The target is a bacterial acyl-CoA thioesterase, an enzyme that hydrolyses acyl-CoA thioesters. The site centred on its strand from V76 to Y82, along with the following F83 to P85 loop, the loop carrying D34, M36 and I38, and the helix residues H41 and Y44.

Target sequence: MRARGRKGYFAPGPGAPPPLEVEVRRRIRFSDTDPMAIMWHGRYPLLFEEAAEELGRRIGLSYAEYFEAGLRAPIVALHVDYFHPLLLDEEVTVRASLCWHDGARLNTEYRIFKPDGTLATSGYTVQLLTAHDSGLPCLVVPELLRRCQERWLAGELPRRP

Starting binder, a 67-residue miniprotein: DEPPLRLSVTQRYRLEPAPDPRRPGGERQVLVVDVDIEAEGDPDKLSPRELLWFFEILLGHLALASS

All structures and shifts in binding described here were computed, and none was checked by experiment.

In the starting model, the binder's first strand paired with the target's, with L7, V9, Q11 and Y13 making backbone hydrogen bonds to target Y82, V80, L78 and V76, respectively. The binder's helix covered the neighbouring surface, with W53 lying among target I38 and Y82 to P85. This was the initial working design, meaning the best so far, on which each new set of changes was made. Residues below belong to the binder unless marked as the target's.

S8D+V9L was predicted to bind far worse. S8 had hydrogen-bonded to target D81 and V9 had rested against target Y82, but the new design could not be placed reliably. An aspartate beside target D81 would plausibly be repelled, although the larger leucine may also have contributed.

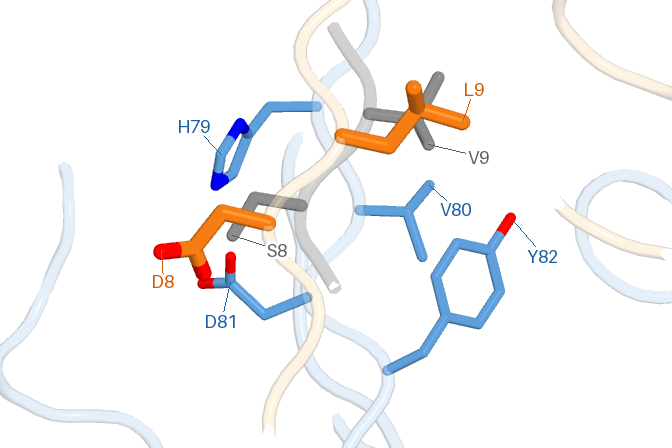
S8D+V9L near target H79, V80, D81 and Y82, with old side chains in gray, new ones in orange and target residues in blue. Throughout, dashed lines are the polar contacts of just the one model drawn; the description keeps to bonds found in a majority of the models.

L5M+L7F+I57D came out behind in the prediction. Position 5 remained at the fringe of the interface. F7 kept the backbone bond to target Y82 but lost the packing, and D57 touched target H41 without reaching Y82 as isoleucine had. V9, R49 and L52 also lost packing contacts. Stripping hydrophobic cover from the target tyrosine and putting a charge nearby was a likely cost.

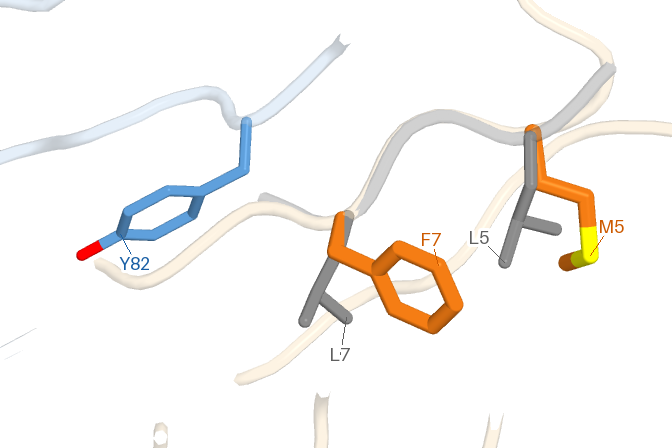
L5M and L7F, shown with target Y82.

E2D+L7V left predicted binding about the same and was not kept. Neither acid at position 2 had a steady partner, while V7 preserved both the backbone bond and the packing with target Y82. In the helix, E56 gained contact with target D34 and I57 lost it with target H41. A smaller aliphatic residue seemed acceptable at position 7.

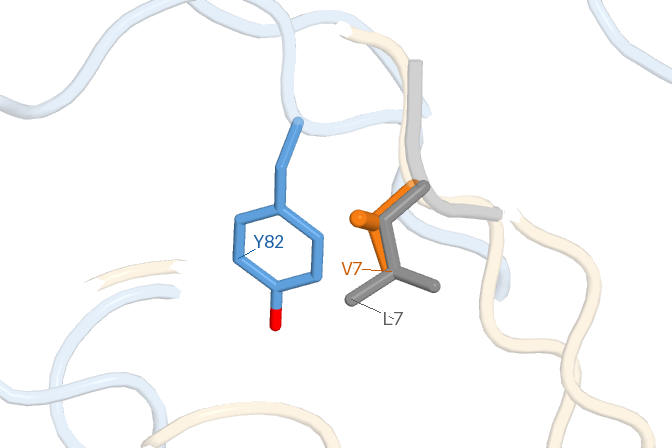
L7V beside target Y82.

For Q11Y+Y13W+W53L, the predicted effect was negative. Q11 and Y13 had been part of the strand pairing, with Y13 also lying against target I75 and V76. No dependable binding geometry emerged afterwards. Leucine probably could not cover the broad patch under W53, but the two bulkier strand residues could also have been responsible.

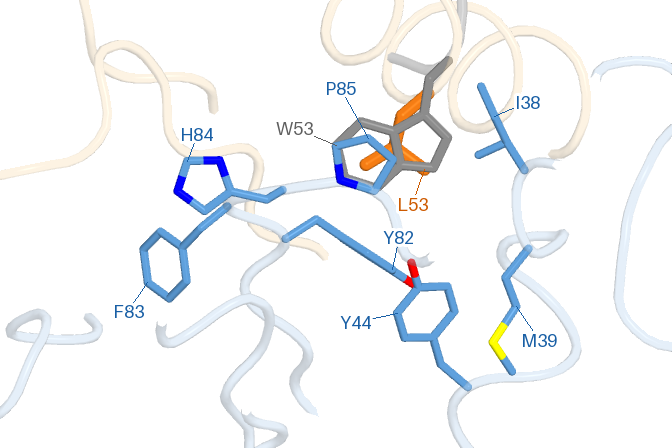
W53L among target I38, Y44 and Y82 to P85.

D1S+E2A+L7K+R49K fell far behind in the prediction. The first two positions had held no lasting contacts, whereas L7 had leaned on target Y82, and R49 had touched target I38 and hydrogen-bonded to the backbone of target M36. The new arrangement was too uncertain to read. Lysine may have suited the hydrophobic spot at 7 poorly, or failed to reproduce arginine's reach at 49.

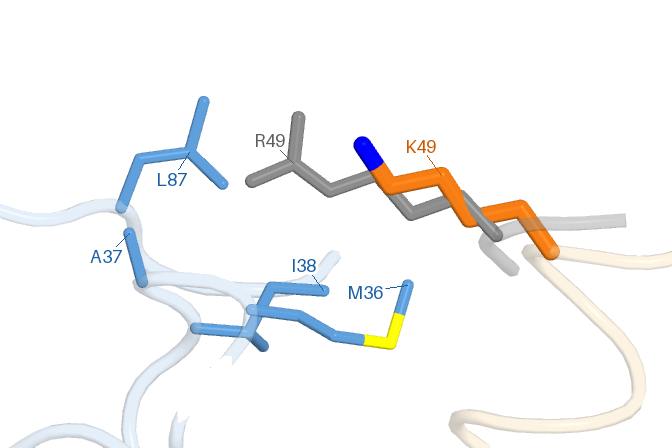
R49K near target M36, I38 and L87.

D1K+R6E+Y13V+F54Y was predicted to bind worse. Reversing the charge at position 6 traded a salt bridge with target D81 for one with target R2. V13 retained its backbone bond but lost the tyrosine's packing against target I75 and V76. K1 only grazed the target, and Y54 lost the faint contacts of F54. New contacts from P3 and H61 apparently did not make up for the losses along the strand.

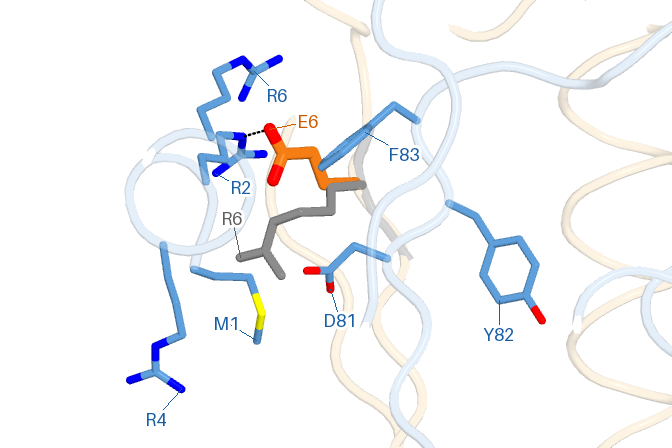
R6E with target R2, R4, D81 and F83.

The predicted effect of V9D+T10Y was strongly negative. V9 had packed against target Y82, and T10 had hydrogen-bonded to target H79; their replacements yielded no trustworthy complex. Both original residues are beta-branched and favour strands. Aspartate is a poor strand former and costly to bury, so the pairing itself may have suffered.

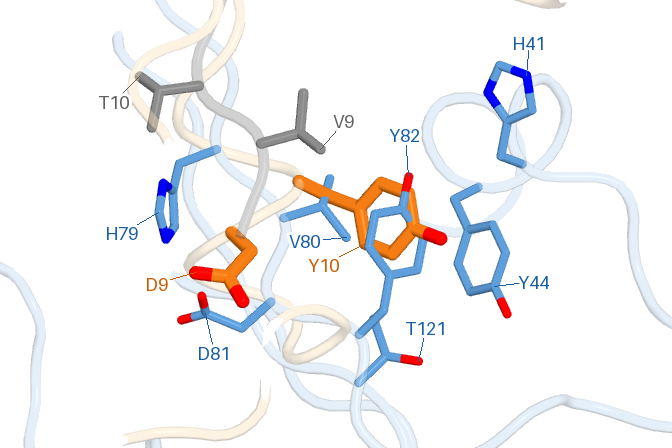
V9D+T10Y laid onto the earlier design's pose, near target H41, Y44 and H79 to Y82.

P3G+L7W+R49L came out behind in the prediction. The original residues had touched target F83, Y82 and I38, respectively, and the altered binder had no well-defined placement. Glycine loosens a loop, tryptophan may crowd position 7, and leucine has no side-chain donor for the backbone of target M36. Any of these could have mattered.

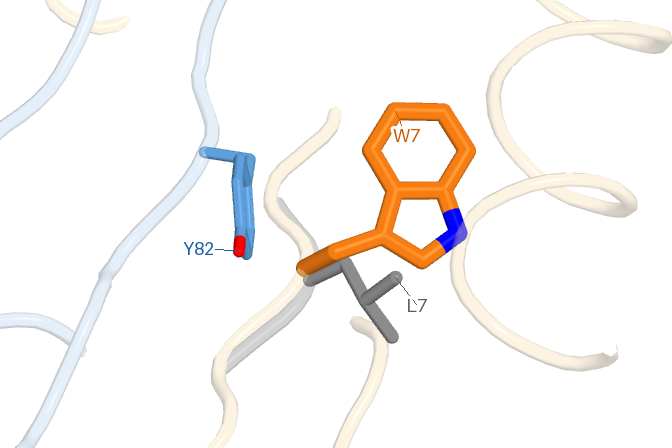
L7W next to target Y82.

E2Q+I57L+G60A came out about level in the prediction. Q2 stayed free of the target, L57 packed against target H41 and Y82 as isoleucine had, and A60 brought a methyl group against target H41. Target Y82 gained packing from H61 but lost it from V9. These conservative helix changes appeared tolerable, but they were not carried forward.

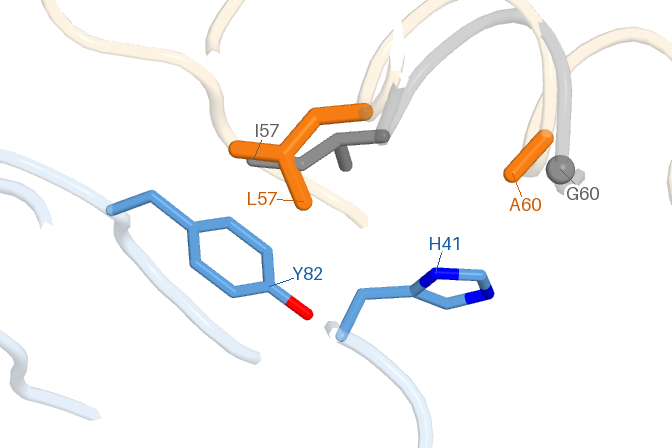
I57L and G60A with target H41 and Y82.

With L7F+R12I+E40Q+E56D, the design was predicted to bind worse. F7 maintained its packing with target Y82 this time, and I12 gained contact with target A77. Q40 had no regular partner, and D56 still placed a negative charge near target D34. Elsewhere, R6 lost packing with target D81 and H61 with target H41. Those losses may explain the result, though they could not be traced to one change.

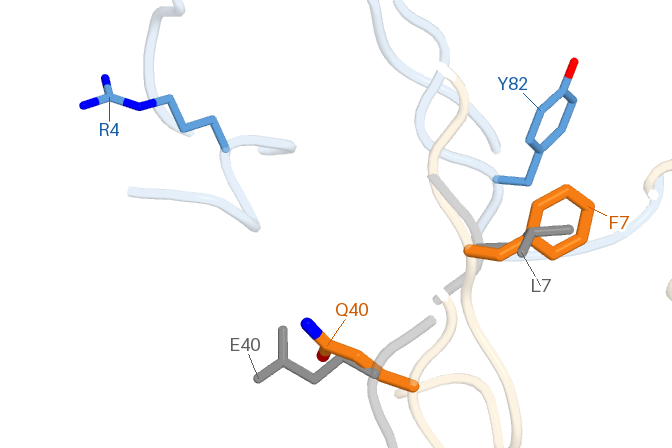
L7F and E40Q with target Y82 and R4.

P3I+R12W+W53V had a negative predicted effect. I3 still lay against target F83, and W12, like the arginine, only brushed the target. The clearest difference was at V53, which reached target I38 and P85 but no longer Y82, F83 or H84. Together with the earlier W53L design, this suggested that the patch needed a large ring to span it.

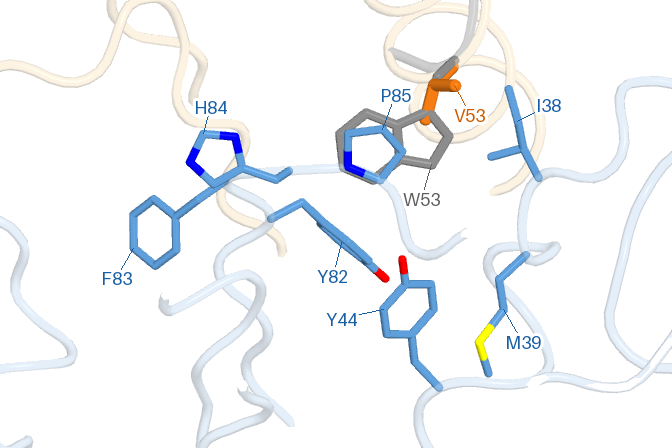
W53V among target I38, Y44 and Y82 to P85.

V9I+Q11E made little difference to predicted binding and was set aside. Both backbone bonds survived, I9 still met target Y82, and Y13 added contact with target A77. Isoleucine preserves valine's branching and hydrophobicity, and position 11 was engaging through its backbone, which probably explained the tolerance.

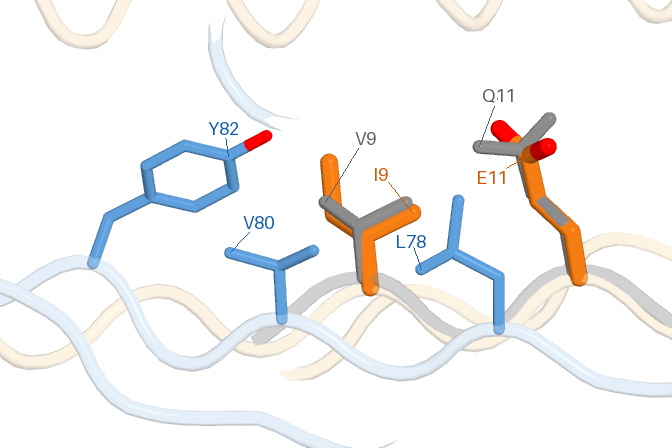
V9I+Q11E along target L78, V80 and Y82.

L7R+E40D+E56A was predicted to bind much worse. L7 had packed against target Y82, E40 had lacked a stable contact, and E56 had sat near the like charge of target D34. Despite the removal of that acid, no reliable complex was found. As with L7K, a positive charge at position 7 was a reasonable suspect, though neither was tested alone.

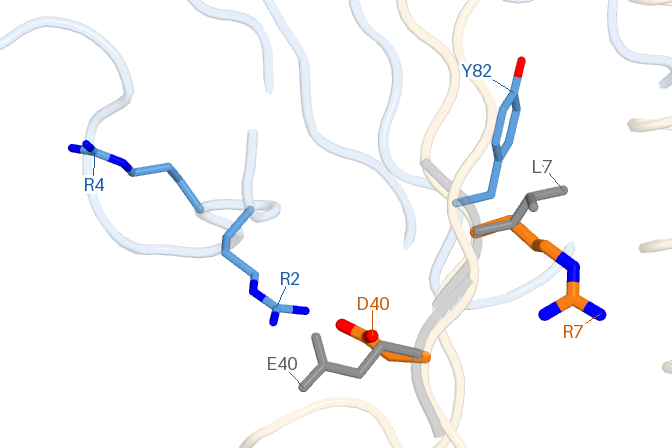
L7R and E40D with target Y82, R2 and R4.

L5F+Q11L+L52R+L59A came out ahead in the prediction and became the working design. L11 kept the backbone bond to target L78 and added side-chain packing against it, a natural match between two leucines. R52 still touched target M36, F5 remained peripheral, and A59 was away from the interface. Meanwhile, F54 settled against target F83, H61 hydrogen-bonded to target Y82, and E56 was no longer close to target D34. Extra hydrophobic contact and reduced repulsion could both have helped.

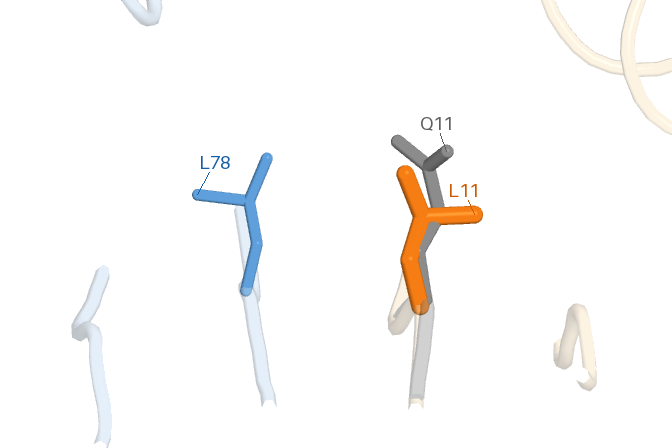
Q11L beside target L78.

On that background, the predicted effect of E27L+G60S+L62A was positive, and all three changes were kept. Where glycine had hardly reached target H41, the serine formed a hydrogen bond, as a small hydroxyl readily can with histidine. Positions 27 and 62 had no persistent target contact before or after. E50 gained packing with target P85, but the L11 packing and H61 hydrogen bond disappeared, and E56 again approached target D34. The serine bond was a plausible contributor within this mixed exchange.

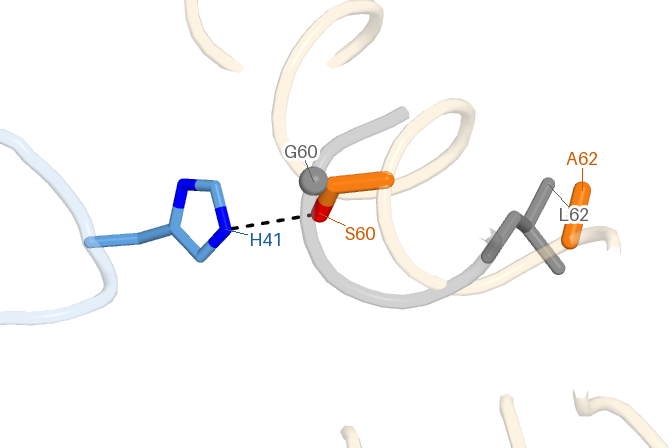
G60S and L62A, shown with target H41.

Adding D34P+F55G to the binder gave a design predicted to bind better, which became the working design. Neither position, one in a loop and one in the helix, contacted the target steadily in either form. Elsewhere, R6 gained packing with target R4 and L15 with target P74 and V76, while V9 lost it with target Y82. An indirect shift in the binder's shape was possible, but the contacts did not show how the changes acted.

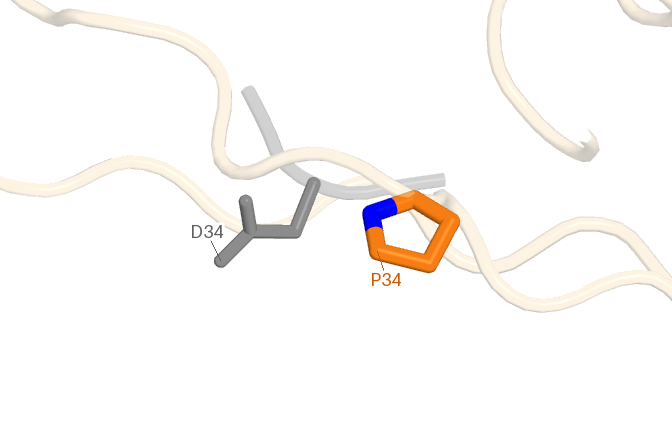
Binder D34P, with the old binder laid onto the new pose and no target residue close enough to draw.

V9I+L11Q+L27R+E56S came out far behind that design in the prediction. L27 had by then come to rest against target T130 and G135, and arginine lost those contacts. L15 also left target P74 and V76, and R6 left target R4. Q11 kept its backbone bond, I9 restored packing with target Y82, and S56 removed the like-charge pairing, yet these and new contacts from E40 and S60 did not compensate. Since I9 and Q11 had each been tolerated before, lost packing around positions 15 and 27 seemed the likelier cause, although E56S could not be excluded.

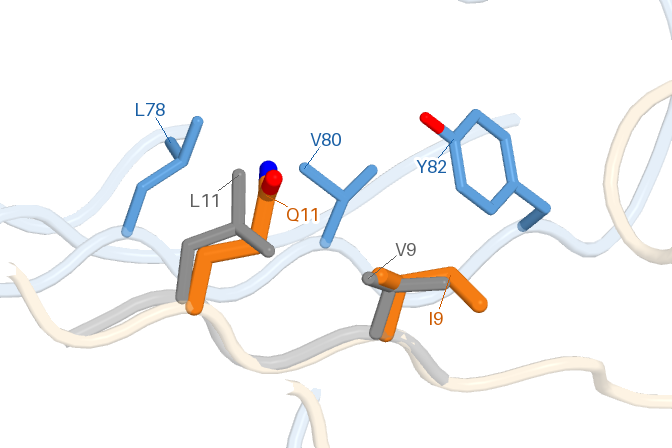
V9I and L11Q along target L78, V80 and Y82.

The best design overall was therefore the one carrying L5F+Q11L+E27L+D34P+L52R+F55G+L59A+G60S+L62A. It was predicted to bind far better than the starting binder, with a confidently modelled interface.

Final sequence: DEPPFRLSVTLRYRLEPAPDPRRPGGLRQVLVVPVDIEAEGDPDKLSPRELRWFGEILASHAALASS

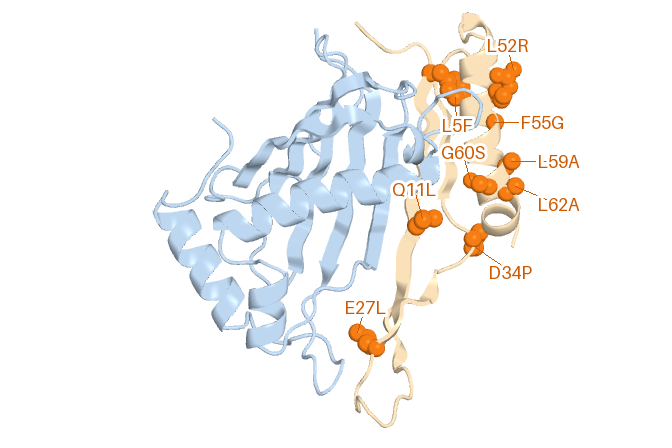
The whole final complex, with the target in pale blue, the binder in pale orange and side chains that differ from the start as orange spheres.

Against this target, the predictions favoured a binder strand pairing through positions 7, 9, 11 and 13 with target V76 to Y82. The preferred side chains were modest aliphatics at 7 and 9 and tyrosine at 13, while position 11 accepted leucine, glutamine or glutamate. On the strand's other face, R6 and S8 complemented target D81, and T10 bonded to target H79. In the helix, the predictions favoured tryptophan at 53 across the patch around target I38, Y82 and P85, arginine at 49, isoleucine or leucine at 57, and serine at 60 for target H41. The best model also extended its hydrophobic contact through L15 and L27 to target P74, V76, T130 and G135.

The predictions argued against charged or aromatic residues at 7, acids at 6, 8, 9 or 57, smaller side chains at 13 or 53, and arginine at 27. Both designs that removed the acid at 56 were predicted to bind far worse, despite its proximity to target D34. Because every design combined several changes, these preferences are inferences from recurring patterns and contacts.